Fitting an antibody Fv to a MarR family regulator

An arginine on one helix of the target stood out at this site, with side chains from both antibody chains gathered around it. The target was a DNA-binding transcriptional regulator of the MarR family, and the binder was an Fv.

Target sequence: MSRQDDVLIAVRRIVRAVDLHSKKLMKASGLTSSQRIVLQTLSQKGSVTPGVIAREVSLSQPTVTVILDRLEQRGLISRKRSQTDRRSVHIEICDAGRQSLADAPPALQSGFLKSFGELADWEQQMLIASLQRLAELMSAEDVDAAPILDVGDVRRTGAGESGSDPRV

Starting Fv: VH: QVQLQESGPGLVKPSQTLSLTCSFSGFSLSISDLGVGWIRQPSGKGLEWLAYIRLFFFDYYNPSLKSRLTISKDTSKNQVSLKITSVTAADTAVYFCARIPDGSFDYWGQGTLVTVSS VL: DIQMTQSTSSLSASVGDRVTITCRASQRIKNFLAWYQQKPGKAVKLLIYYAKFLQSGVPSRFSGSGSGTDYTLTISSLQQEDFATYFCQQYYDDPFTFGQGTKLEIK

Structure prediction before any mutation:
């Protein structure tokens, strides 16, 4: 098996695992992966601005705005003007949003983040560099990526370890 | 303002490949969960989903047509294309493209008629 | 494949009437259901998604309800512009499938 075949197979497996988990998430909760991450951030941080959300989830602010608009249409979040700065709009999770999160399966990243954190520094850096270089070679570096494998600070407390279950 | 518009050949001969293009504005596929899909409607009949594409995930195809369908995107041009190979009279329909935020189709094009005829 | 059935293909009503259109799925779809309006010469319009949420810009006289396999679109007071064909769609599982449509006609 050539090195080219090895790389393509590895990429295909990762993409399929992410894709199957996203389908499972949708069927269980009615949420996309990006919507889940935004709701989790709000659940953990409380009332915050869209800029804070964008920083926490590593998405552009225009991307976060589209996600928030859809969540608001569903009644999962609300927008409120700040009491102290009326030009500032804060985002809060609603009870329906908390229910959707409760219906969601464990995040794919739950076990991965623990295992990744236990790797030696050189191995963490090797994986990051390899994935960044591969993204560049595939002309994917300009993609505004949802944190589907979410390596950010957002976590679901008490989530199970079944995040790699295929098929959505 | 979100807008989508289909373009296609109008007339295609049997056994040839039908190529359709969806040009859209007011949004971008650079948003990872947002997609574009294709739906068709034969004259006087119901709607049939064909395929959809998103930036980051696998392309999805209707299993009954999967071997003949190819969906692709050009993110820089805000275009999504669909090809249907080996067309027959059964492929005569109005073809729509539509935006997909979550599996529902929130904005649709006007549709383009494609007729498959000798 | 999940089959979506709209048992009524055509329905006649007058302006001001309360109209109910039903849709039945061949299996439970967990509210992953949308309602669409189609008029000749116009783009198809999303009315309701996730069984009950009103799409932005859709008049409040439209509402969705139901659960499990049985879903309903209601127009509380029919207006002249509401005469159209209405489709349901499930997006619980691939392939996404549509009902056959219900044409709402003026009486």
């Amino acid at each position: 098996m050539s090195r080219q075949d090895d790389v393509l197979i590895a990429v295909r497996r990762i993409v399929r695992a992410v894709d199957l988990h996203s389908k499972k998430l949708m069927k269980a909760s009615g949420l996309t992966s990006s919507q889940r991450i935004v709701l989790q951030t709000l659940s953990q941080k409380g009332s915050v601005t869209p800029g804070v959300i964008a920083r926490e989830v590593s998405l552009s602010q225009p991307t976060v705005t589209v996600i928030l608009d859809r969540l608001e249409q569903r009644g999962l979040i609300s927008r409120k003007r700040s009491q102290t700065d009326r030009r500032s709009v804060h985002i809060e999770i609603c009870d329906a949003g908390r229910q959707s999160l409760a219906d969601a399966p464990p995040a794919l990243q739950s076990g991965f983040l623990k295992s990744f954190g236990e790797l030696a520094d050189w191995e963490q850096q090797m994986l990051i560099a390899s994935l960044q270089r591969l993204a560049e070679l595939m002309s994917a570096e300009d993609v505004d990526a949802a944190p589907i494998l979410d390596v950010g600070d957002v976590r679901r407390t008490g989530a199970g370890e079944s995040g790699s279950d295929p098929r959505v | 303002q979100v807008q989508l518009q289909e373009s296609g050949p109008g007339l295609v001969k049997p056994s040839q490949t039908l190529s359709l293009t969806c040009s859209f504005s007011g949004f971008s596929l650079s948003i990872s969960d947002l997609g574009v899909g294709w739906i068709r409607q034969p004259s006087g009949k119901g709607l049939e989903w064909l395929a959809y594409i998103r930036l980051f995930f696998f392309d999805y195809y209707n299993p009954s047509l999967k071997s003949r369908l190819t969906i692709s995107k050009d993110t820089s041009k805000n275009q999504v294309s669909l090809k249907i190979t080996s067309v027959t009279a059964a492929d005569t329909a109005v073809y729509f493209c539509a935006r997909i935020p979550d599996g529902s189709f929130d904005y649709w094009g006007q549709g383009t008629l494609v007729t498959v005829s000798s | 494949d999940i089959q979506m059935t709209q048992s009524t293909s055509s329905l006649s009503a007058s302006v001001g009437d309360r109209v109910t259109i039903t849709c039945r799925a061949s299996q439970r779809i967990k509210n992953f259901l949308a309602w669409y309006q189609q008029k000749p010469g116009k783009a198809v319009k999303l009315l309701i998604y996730y069984a009950k949420f009103l799409q932005s810009g859709v008049p409040s006289r439209f509402s969705g309800s139901g659960s499990g396999t049985d879903y309903t679109l209601t127009i509380s007071s029919l207006q002249q512009e509401d005469f159209a064909t209405y489709f349901c769609q499930q997006y619980y599982d691939d392939p996404f499938t549509f009902g056959q449509g219900t044409k709402l006609e003026i009486k």

Every structure and binding outcome here was computed, and none was measured. Binder residues carry HC or LC for the heavy or light chain, and unprefixed residues are the target's. Numbering is sequential along each chain and follows no antibody scheme.

That arginine, Arg70, initially met HC Pro101, HC Asp102, HC Ser104, LC Tyr49 and LC Gln55. The first HC loop reached Ser34, Thr63 and Val66, while the second lay along the helix bearing Val15 and Asp19. Farther along that helix, the LC engaged Lys23, Met26 and Lys27. Each round of replacements was made on the current lead, beginning with this design.

With HC S32N, the Fv was predicted to bind about as tightly as before, and the serine stayed. In the first HC loop it had only grazed Ser34 and Ala146, and asparagine found no lasting partner. The pose shifted, but exchanging small polar side chains at this edge apparently mattered little.

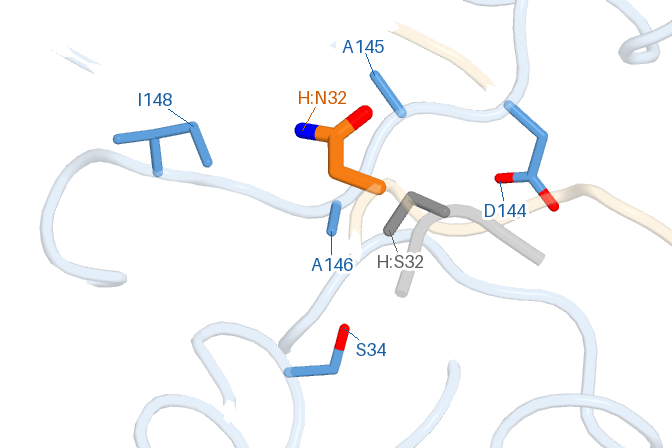
HC S32N, with the old side chain in gray, the new one in orange, and target residues including Ser34 and Ala146 in blue. Throughout, dashed lines are the polar contacts of just the one model drawn; only those that persist from model to model count as bonds in the text.

The model suggested that LC F32L left affinity far higher, and this variant became the current lead. The phenylalanine in the first LC loop had covered Met26, Lys27 and Gly30, whereas leucine rested on Met26 alone. As the Fv resettled, LC Tyr50 came against Gly30 and Arg74, and Arg70 gained a salt bridge to HC Asp106 while losing its hydrogen bond to LC Gln55. The smaller aliphatic group probably suited the methionine and left room for the tyrosine to approach.

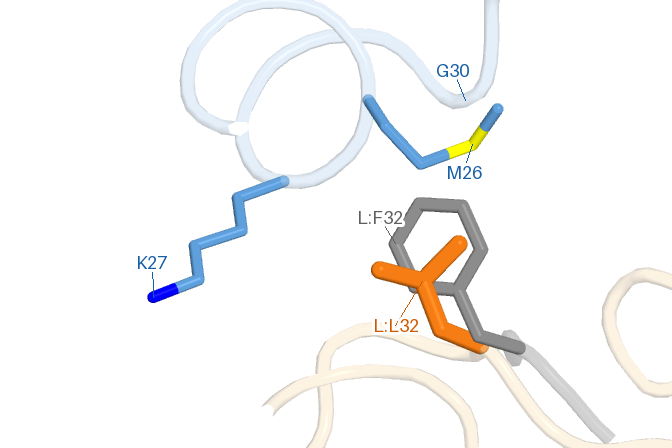
LC F32L beside target Met26, Lys27 and Gly30.

Under HC R54S/LC F53L, predicted affinity fell steeply, and the pair was dropped. HC Arg54 had formed a salt bridge with Asp19, and LC Phe53 had lain against Arg74. Serine has no charge and leucine no aromatic face to offer an arginine, but the variant could not be placed reliably, so either change might have been responsible.

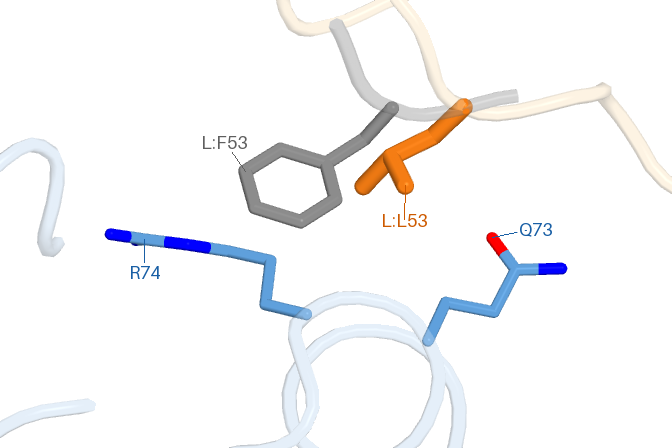
LC F53L beside target Gln73 and Arg74.

As for HC Y60K, modelled binding matched that of the current lead, which was retained. The tyrosine in the second HC loop had hydrogen-bonded to Asp19 and leaned on both it and Lys23. Lysine made a salt bridge to Asp19 but brought its positive charge close to Lys23, so attraction and repulsion may have cancelled.

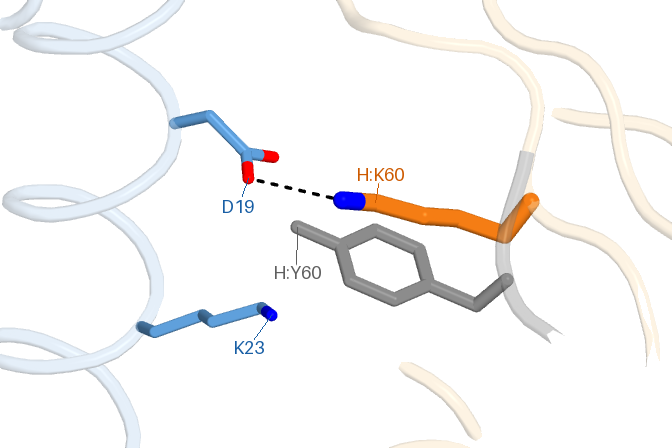
HC Y60K with target Asp19 and Lys23.

The model put affinity lower after HC R99D/HC D102R/LC Y50F/LC L54K, and none was kept. HC Asp99 found a salt bridge to Arg167 where the arginine had lacked a steady partner. LC Phe50 preserved the contacts with Gly30 and Arg74, and LC Lys54, like the leucine, only brushed Gln73. HC Asp102 had skimmed Met26 and Thr32, whereas arginine there sat near Arg70. That repulsion was a plausible cost, though the round did not isolate it.

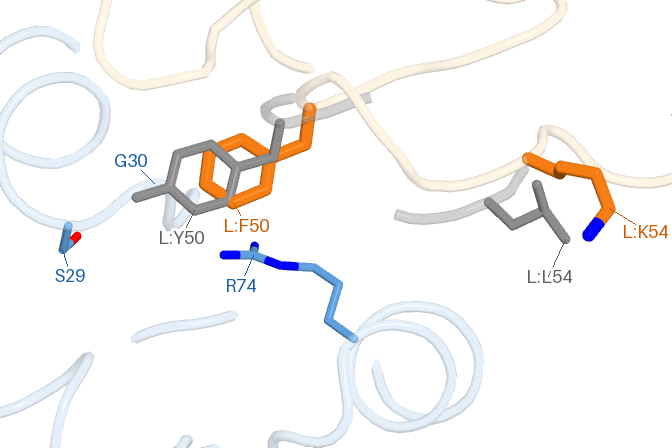
LC Y50F/LC L54K with target Ser29, Gly30 and Arg74.

Under HC D33E/HC F58D/HC Y60E/LC L32F, computed affinity dropped sharply, and the current lead stood. HC Glu33 kept the aspartate's hydrogen bond to Ser34. HC Asp58 traded the ring's contact with Arg16 for a salt bridge to Arg12, and HC Glu60 paired with Lys23 while facing the like charge of Asp19. The restored LC Phe32 again covered Gly30, and LC Tyr50 lost Arg74. Given the earlier single replacement at LC position 32, that reversal was the likeliest cause.

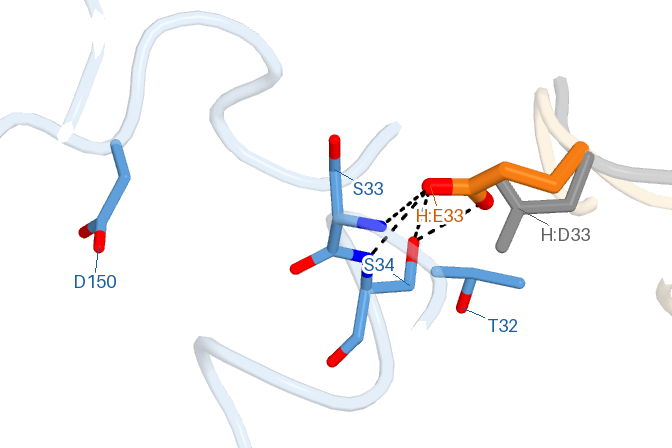
HC D33E with target Thr32, Ser33 and Ser34.

Carrying HC F57L/LC L32D/LC Y50R/LC Q55F, the Fv was predicted to bind much more loosely, and the set was discarded. Beforehand, HC Phe57 had touched Val18 and Asp19, LC Leu32 had met Met26, LC Tyr50 had spanned Gly30 and Arg74, and LC Gln55 had scarcely reached Arg70. No dependable pose emerged, so a carboxylate beside methionine and an arginine facing Arg74 remained only possible explanations.

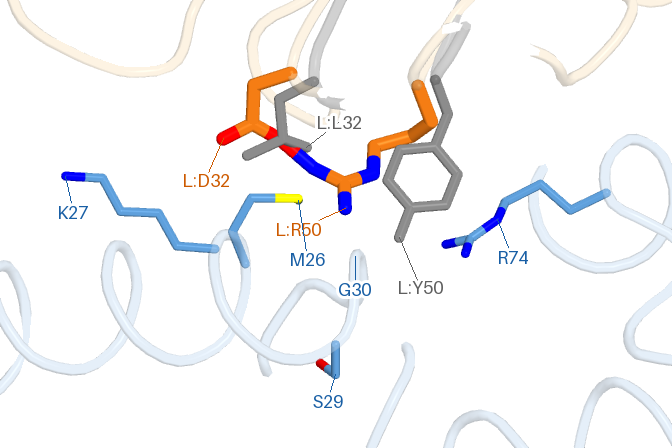
LC L32D/LC Y50R with target Met26, Gly30 and Arg74.

The model suggested that HC D33Y/HC Y60Q/HC D102I/LC Q55H left affinity far lower, so these too were set aside. HC Asp33 had hydrogen-bonded to Thr32 and Ser34, and HC Tyr60 to Asp19, while the other replaced residues made only glancing contact. A bulky ring may have fitted poorly where a carboxylate met the start of a helix, but the complex was too uncertain to show this.

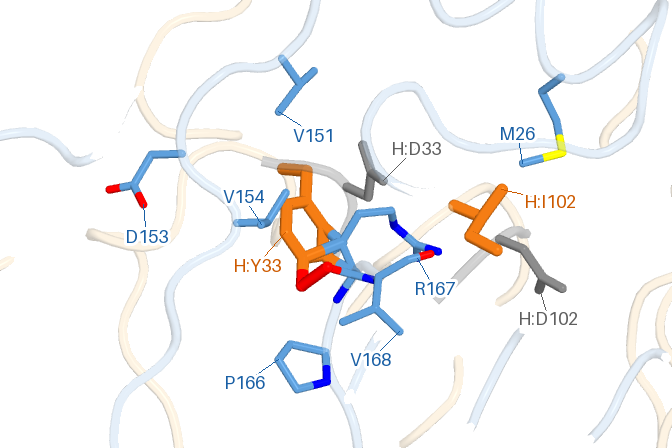
HC D33Y/HC D102I with target residues including Met26, Val151 and Arg167.

Under LC Y49E, predicted affinity held steady, and the tyrosine remained. This framework residue had hydrogen-bonded to Gln73 and rested against Arg74, whereas glutamate formed a salt bridge with Arg70. In the shifted pose, HC Ile31 and HC Leu34 reached Val66, but HC Arg54 parted from Asp19. The gains and losses seemed to balance.

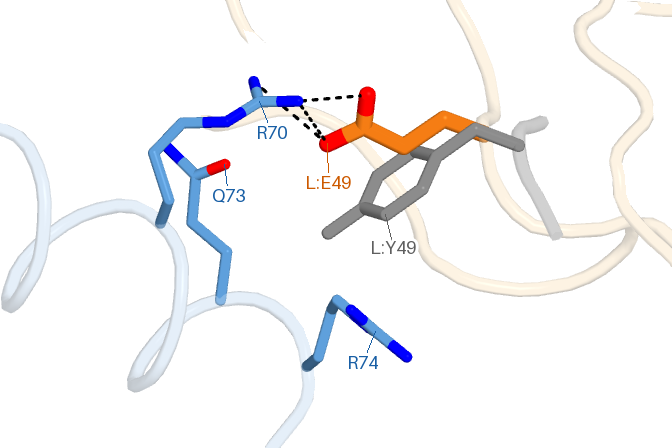
LC Y49E with target Arg70, Gln73 and Arg74.

With HC F56H/HC P101L, the Fv was expected to bind more tightly, and both entered the current lead. HC Phe56 had touched Val15, while histidine made no persistent contact. In the third HC loop, proline had met only Arg70, and leucine extended to Val66 as well. HC Ile31 gained Pro62 and Val66, and HC Asp33 moved from Thr32 to Ile67, although the salt bridge from HC Arg54 to Asp19 was lost. Better coverage of this nonpolar helix face was a reasonable explanation, but the credit belonged to the pair.

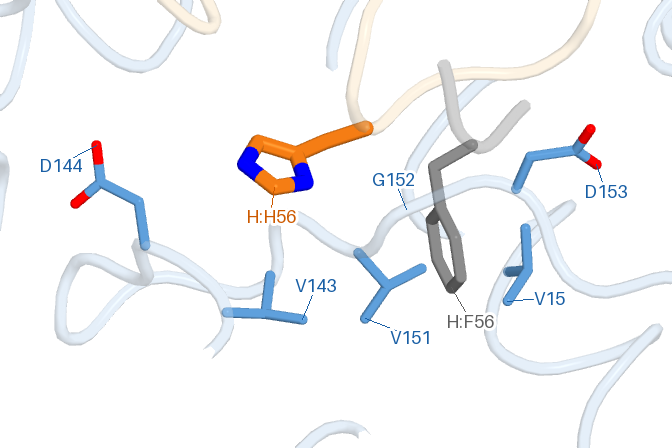
HC F56H with target residues including Val15, Val143 and Asp144.

According to the model, HC F58D/HC Y60E left affinity where it was, and the current lead was unchanged. HC Phe58 had stretched across Arg12, Val15, Arg16 and Asp19, and aspartate gave all that up. HC Glu60 exchanged the tyrosine's hydrogen bond to Asp19 for a salt bridge with Lys23, though still close to the acid. HC Arg54 and HC Phe57 both regained Asp19, perhaps making up for the missing rings.

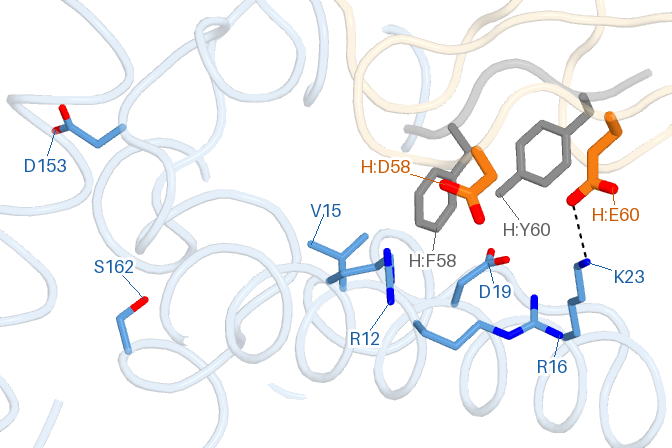
HC F58D/HC Y60E with target Arg12, Val15, Arg16, Asp19 and Lys23.

Under HC D33E/HC F58D/HC Y60E/HC D102E, predicted affinity went up, and all four were carried forward. HC Glu33 met Ser34 and Ile67 as aspartate had, HC Asp58 only grazed Arg16, and HC Glu60 again paired with Lys23. HC Glu102 kept the aspartate's salt bridge to Arg70, but also lay against that arginine and Met26 and hydrogen-bonded to Gln35. Elsewhere, Arg70 lost its hydrogen bonds to HC Ser104 and LC Gln55. Since HC F58D/HC Y60E alone had been neutral, the gain appeared to need one or both lengthened acids, with the contacts pointing toward HC Glu102.

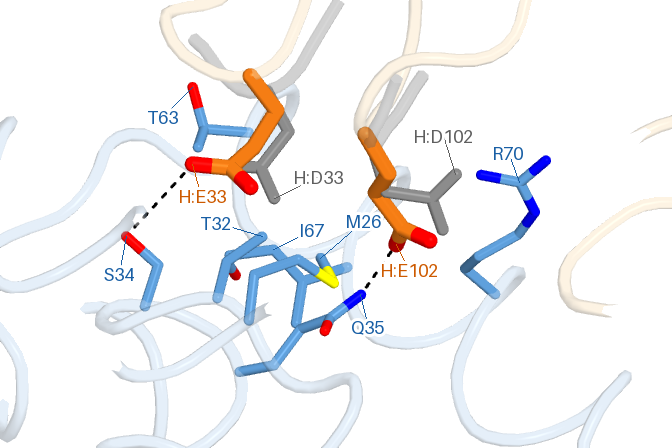
HC D33E/HC D102E with target Met26, Ser34, Gln35, Ile67 and Arg70.

As for LC L32I/LC Y49F, computed binding resembled that of the current lead, and neither was adopted. Isoleucine kept the leucine's contact with Met26 but not with Lys27. Phenylalanine lost the hydrogen bond to Gln73 yet still lay along Arg70, Gln73 and Arg74, and LC Ser56 supplied a new hydrogen bond to Gln73. The tyrosine hydroxyl therefore looked dispensable.

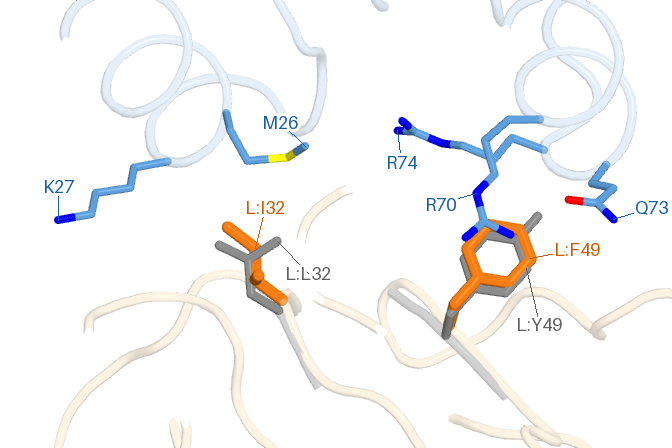
LC L32I/LC Y49F with target Met26, Lys27, Arg70, Gln73 and Arg74.

The model suggested that HC E33Q/HC R54E/HC H56Y/HC E102S left affinity much lower, and the variant was rejected. The replaced residues had engaged Ser34, Asp19, the backbone of Ala146 and Arg70, respectively. With no trustworthy pose, only the chemistry offered clues: glutamate at HC position 54 could repel Asp19, and serine at HC position 102 lacked the charge and length to join Arg70 with Met26.

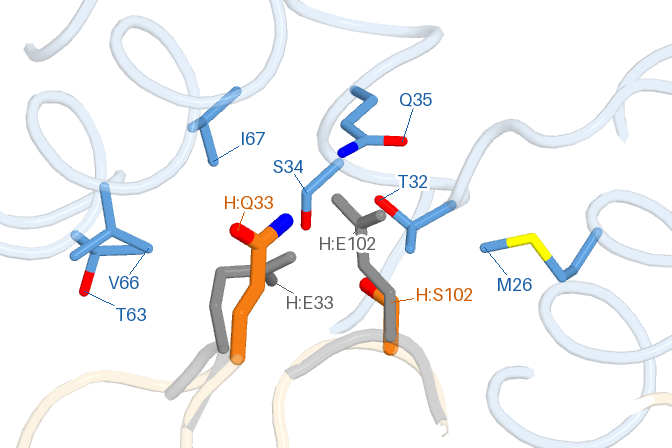
HC E33Q/HC E102S laid onto the earlier design's pose, with target Met26, Ser34, Gln35 and Ile67.

Under HC L34S/HC D58W/HC L101D/LC D94W, modelled affinity fell a long way, and nothing was retained. The tryptophans made more contact than the aspartates had, HC Trp58 with Arg12 and Arg16, and LC Trp94 with Leu20 and Lys23. HC Asp101 even formed a salt bridge to Arg70. However, both replaced leucines had covered Val66, which their successors did not, and HC Ile31 came away from Pro62, Thr63 and Val66. Uncovering that patch probably outweighed the additions.

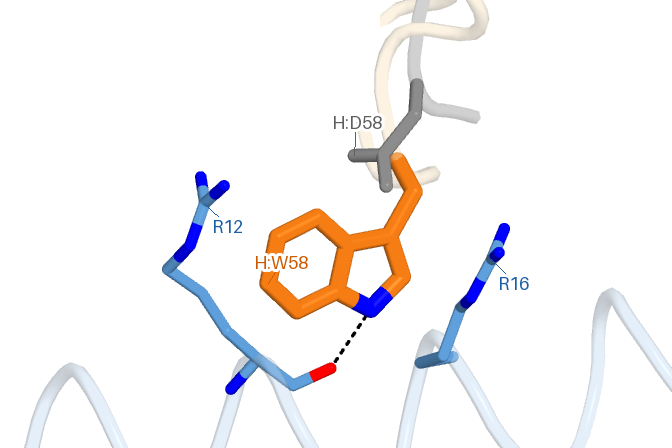
HC D58W with target Arg12 and Arg16.

With HC I31L/HC F57T/HC L101Q/LC F53E, the Fv was predicted to bind far more weakly, and the current lead stayed. HC Leu31 lost Pro62, HC Thr57 lost Val15, and HC Gln101 kept Arg70 but lost Val66. Despite its complementary charge, LC Glu53 hardly reached Arg74, where the ring had rested. HC Arg54 also separated from Asp19. Nonpolar contact had thinned in several places, so no single replacement could be blamed.

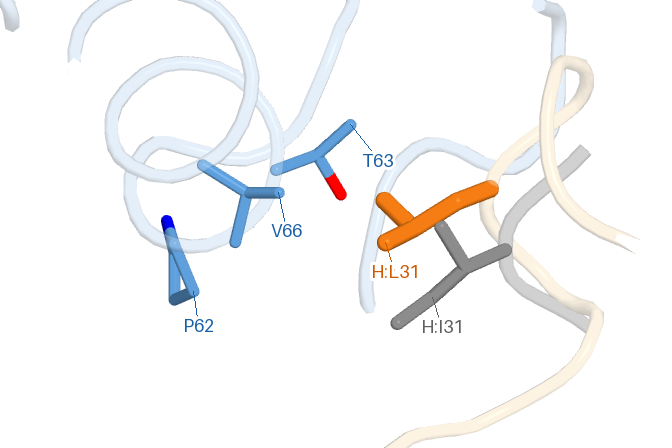
HC I31L with target Pro62, Thr63 and Val66.

The best design overall combined LC F32L with HC D33E/F56H/F58D/Y60E/P101L/D102E. It was predicted to bind far better than the starting Fv, through a confidently modelled interface.

Final Fv: VH: QVQLQESGPGLVKPSQTLSLTCSFSGFSLSISELGVGWIRQPSGKGLEWLAYIRLHFDDEYNPSLKSRLTISKDTSKNQVSLKITSVTAADTAVYFCARILEGSFDYWGQGTLVTVSS VL: DIQMTQSTSSLSASVGDRVTITCRASQRIKNLLAWYQQKPGKAVKLLIYYAKFLQSGVPSRFSGSGSGTDYTLTISSLQQEDFATYFCQQYYDDPFTFGQGTKLEIK

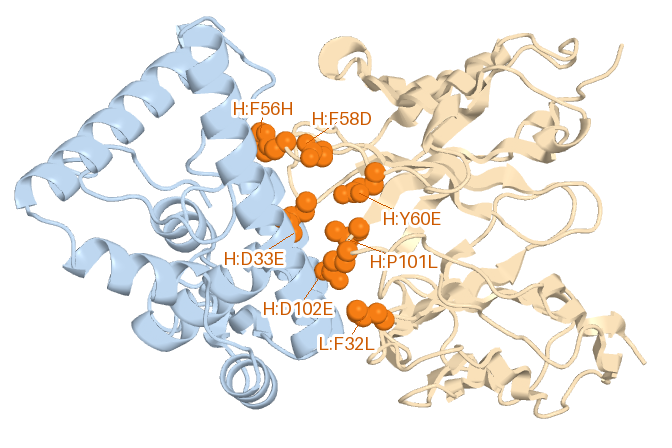
The whole final complex, with the target in pale blue, the binder in pale orange, and side chains that differ from the start as orange spheres.

Taken together, the predictions favored a medium-sized aliphatic residue against Met26 at LC position 32, where leucine in place of phenylalanine gave the clearest isolated gain. On evidence from grouped replacements, they also favored nonpolar side chains at HC positions 31, 34 and 101 over the Val66 patch, a glutamate at HC position 102 reaching Arg70, Gln35 and Met26, and an acid at HC position 33 to hydrogen-bond with Ser34. The preferred design kept aromatic rings at LC positions 50 and 53 beside Arg74, HC Phe57 against Val15, and HC Arg54 near Asp19, although that salt bridge came and went. HC positions 58 and 60 and LC position 49 were more forgiving. The predictions argued against phenylalanine at LC position 32 and, less directly, against positive charges facing Arg70 or Arg74 and against trading the nonpolar cover of Val66 for polar groups, even when a salt bridge came with them.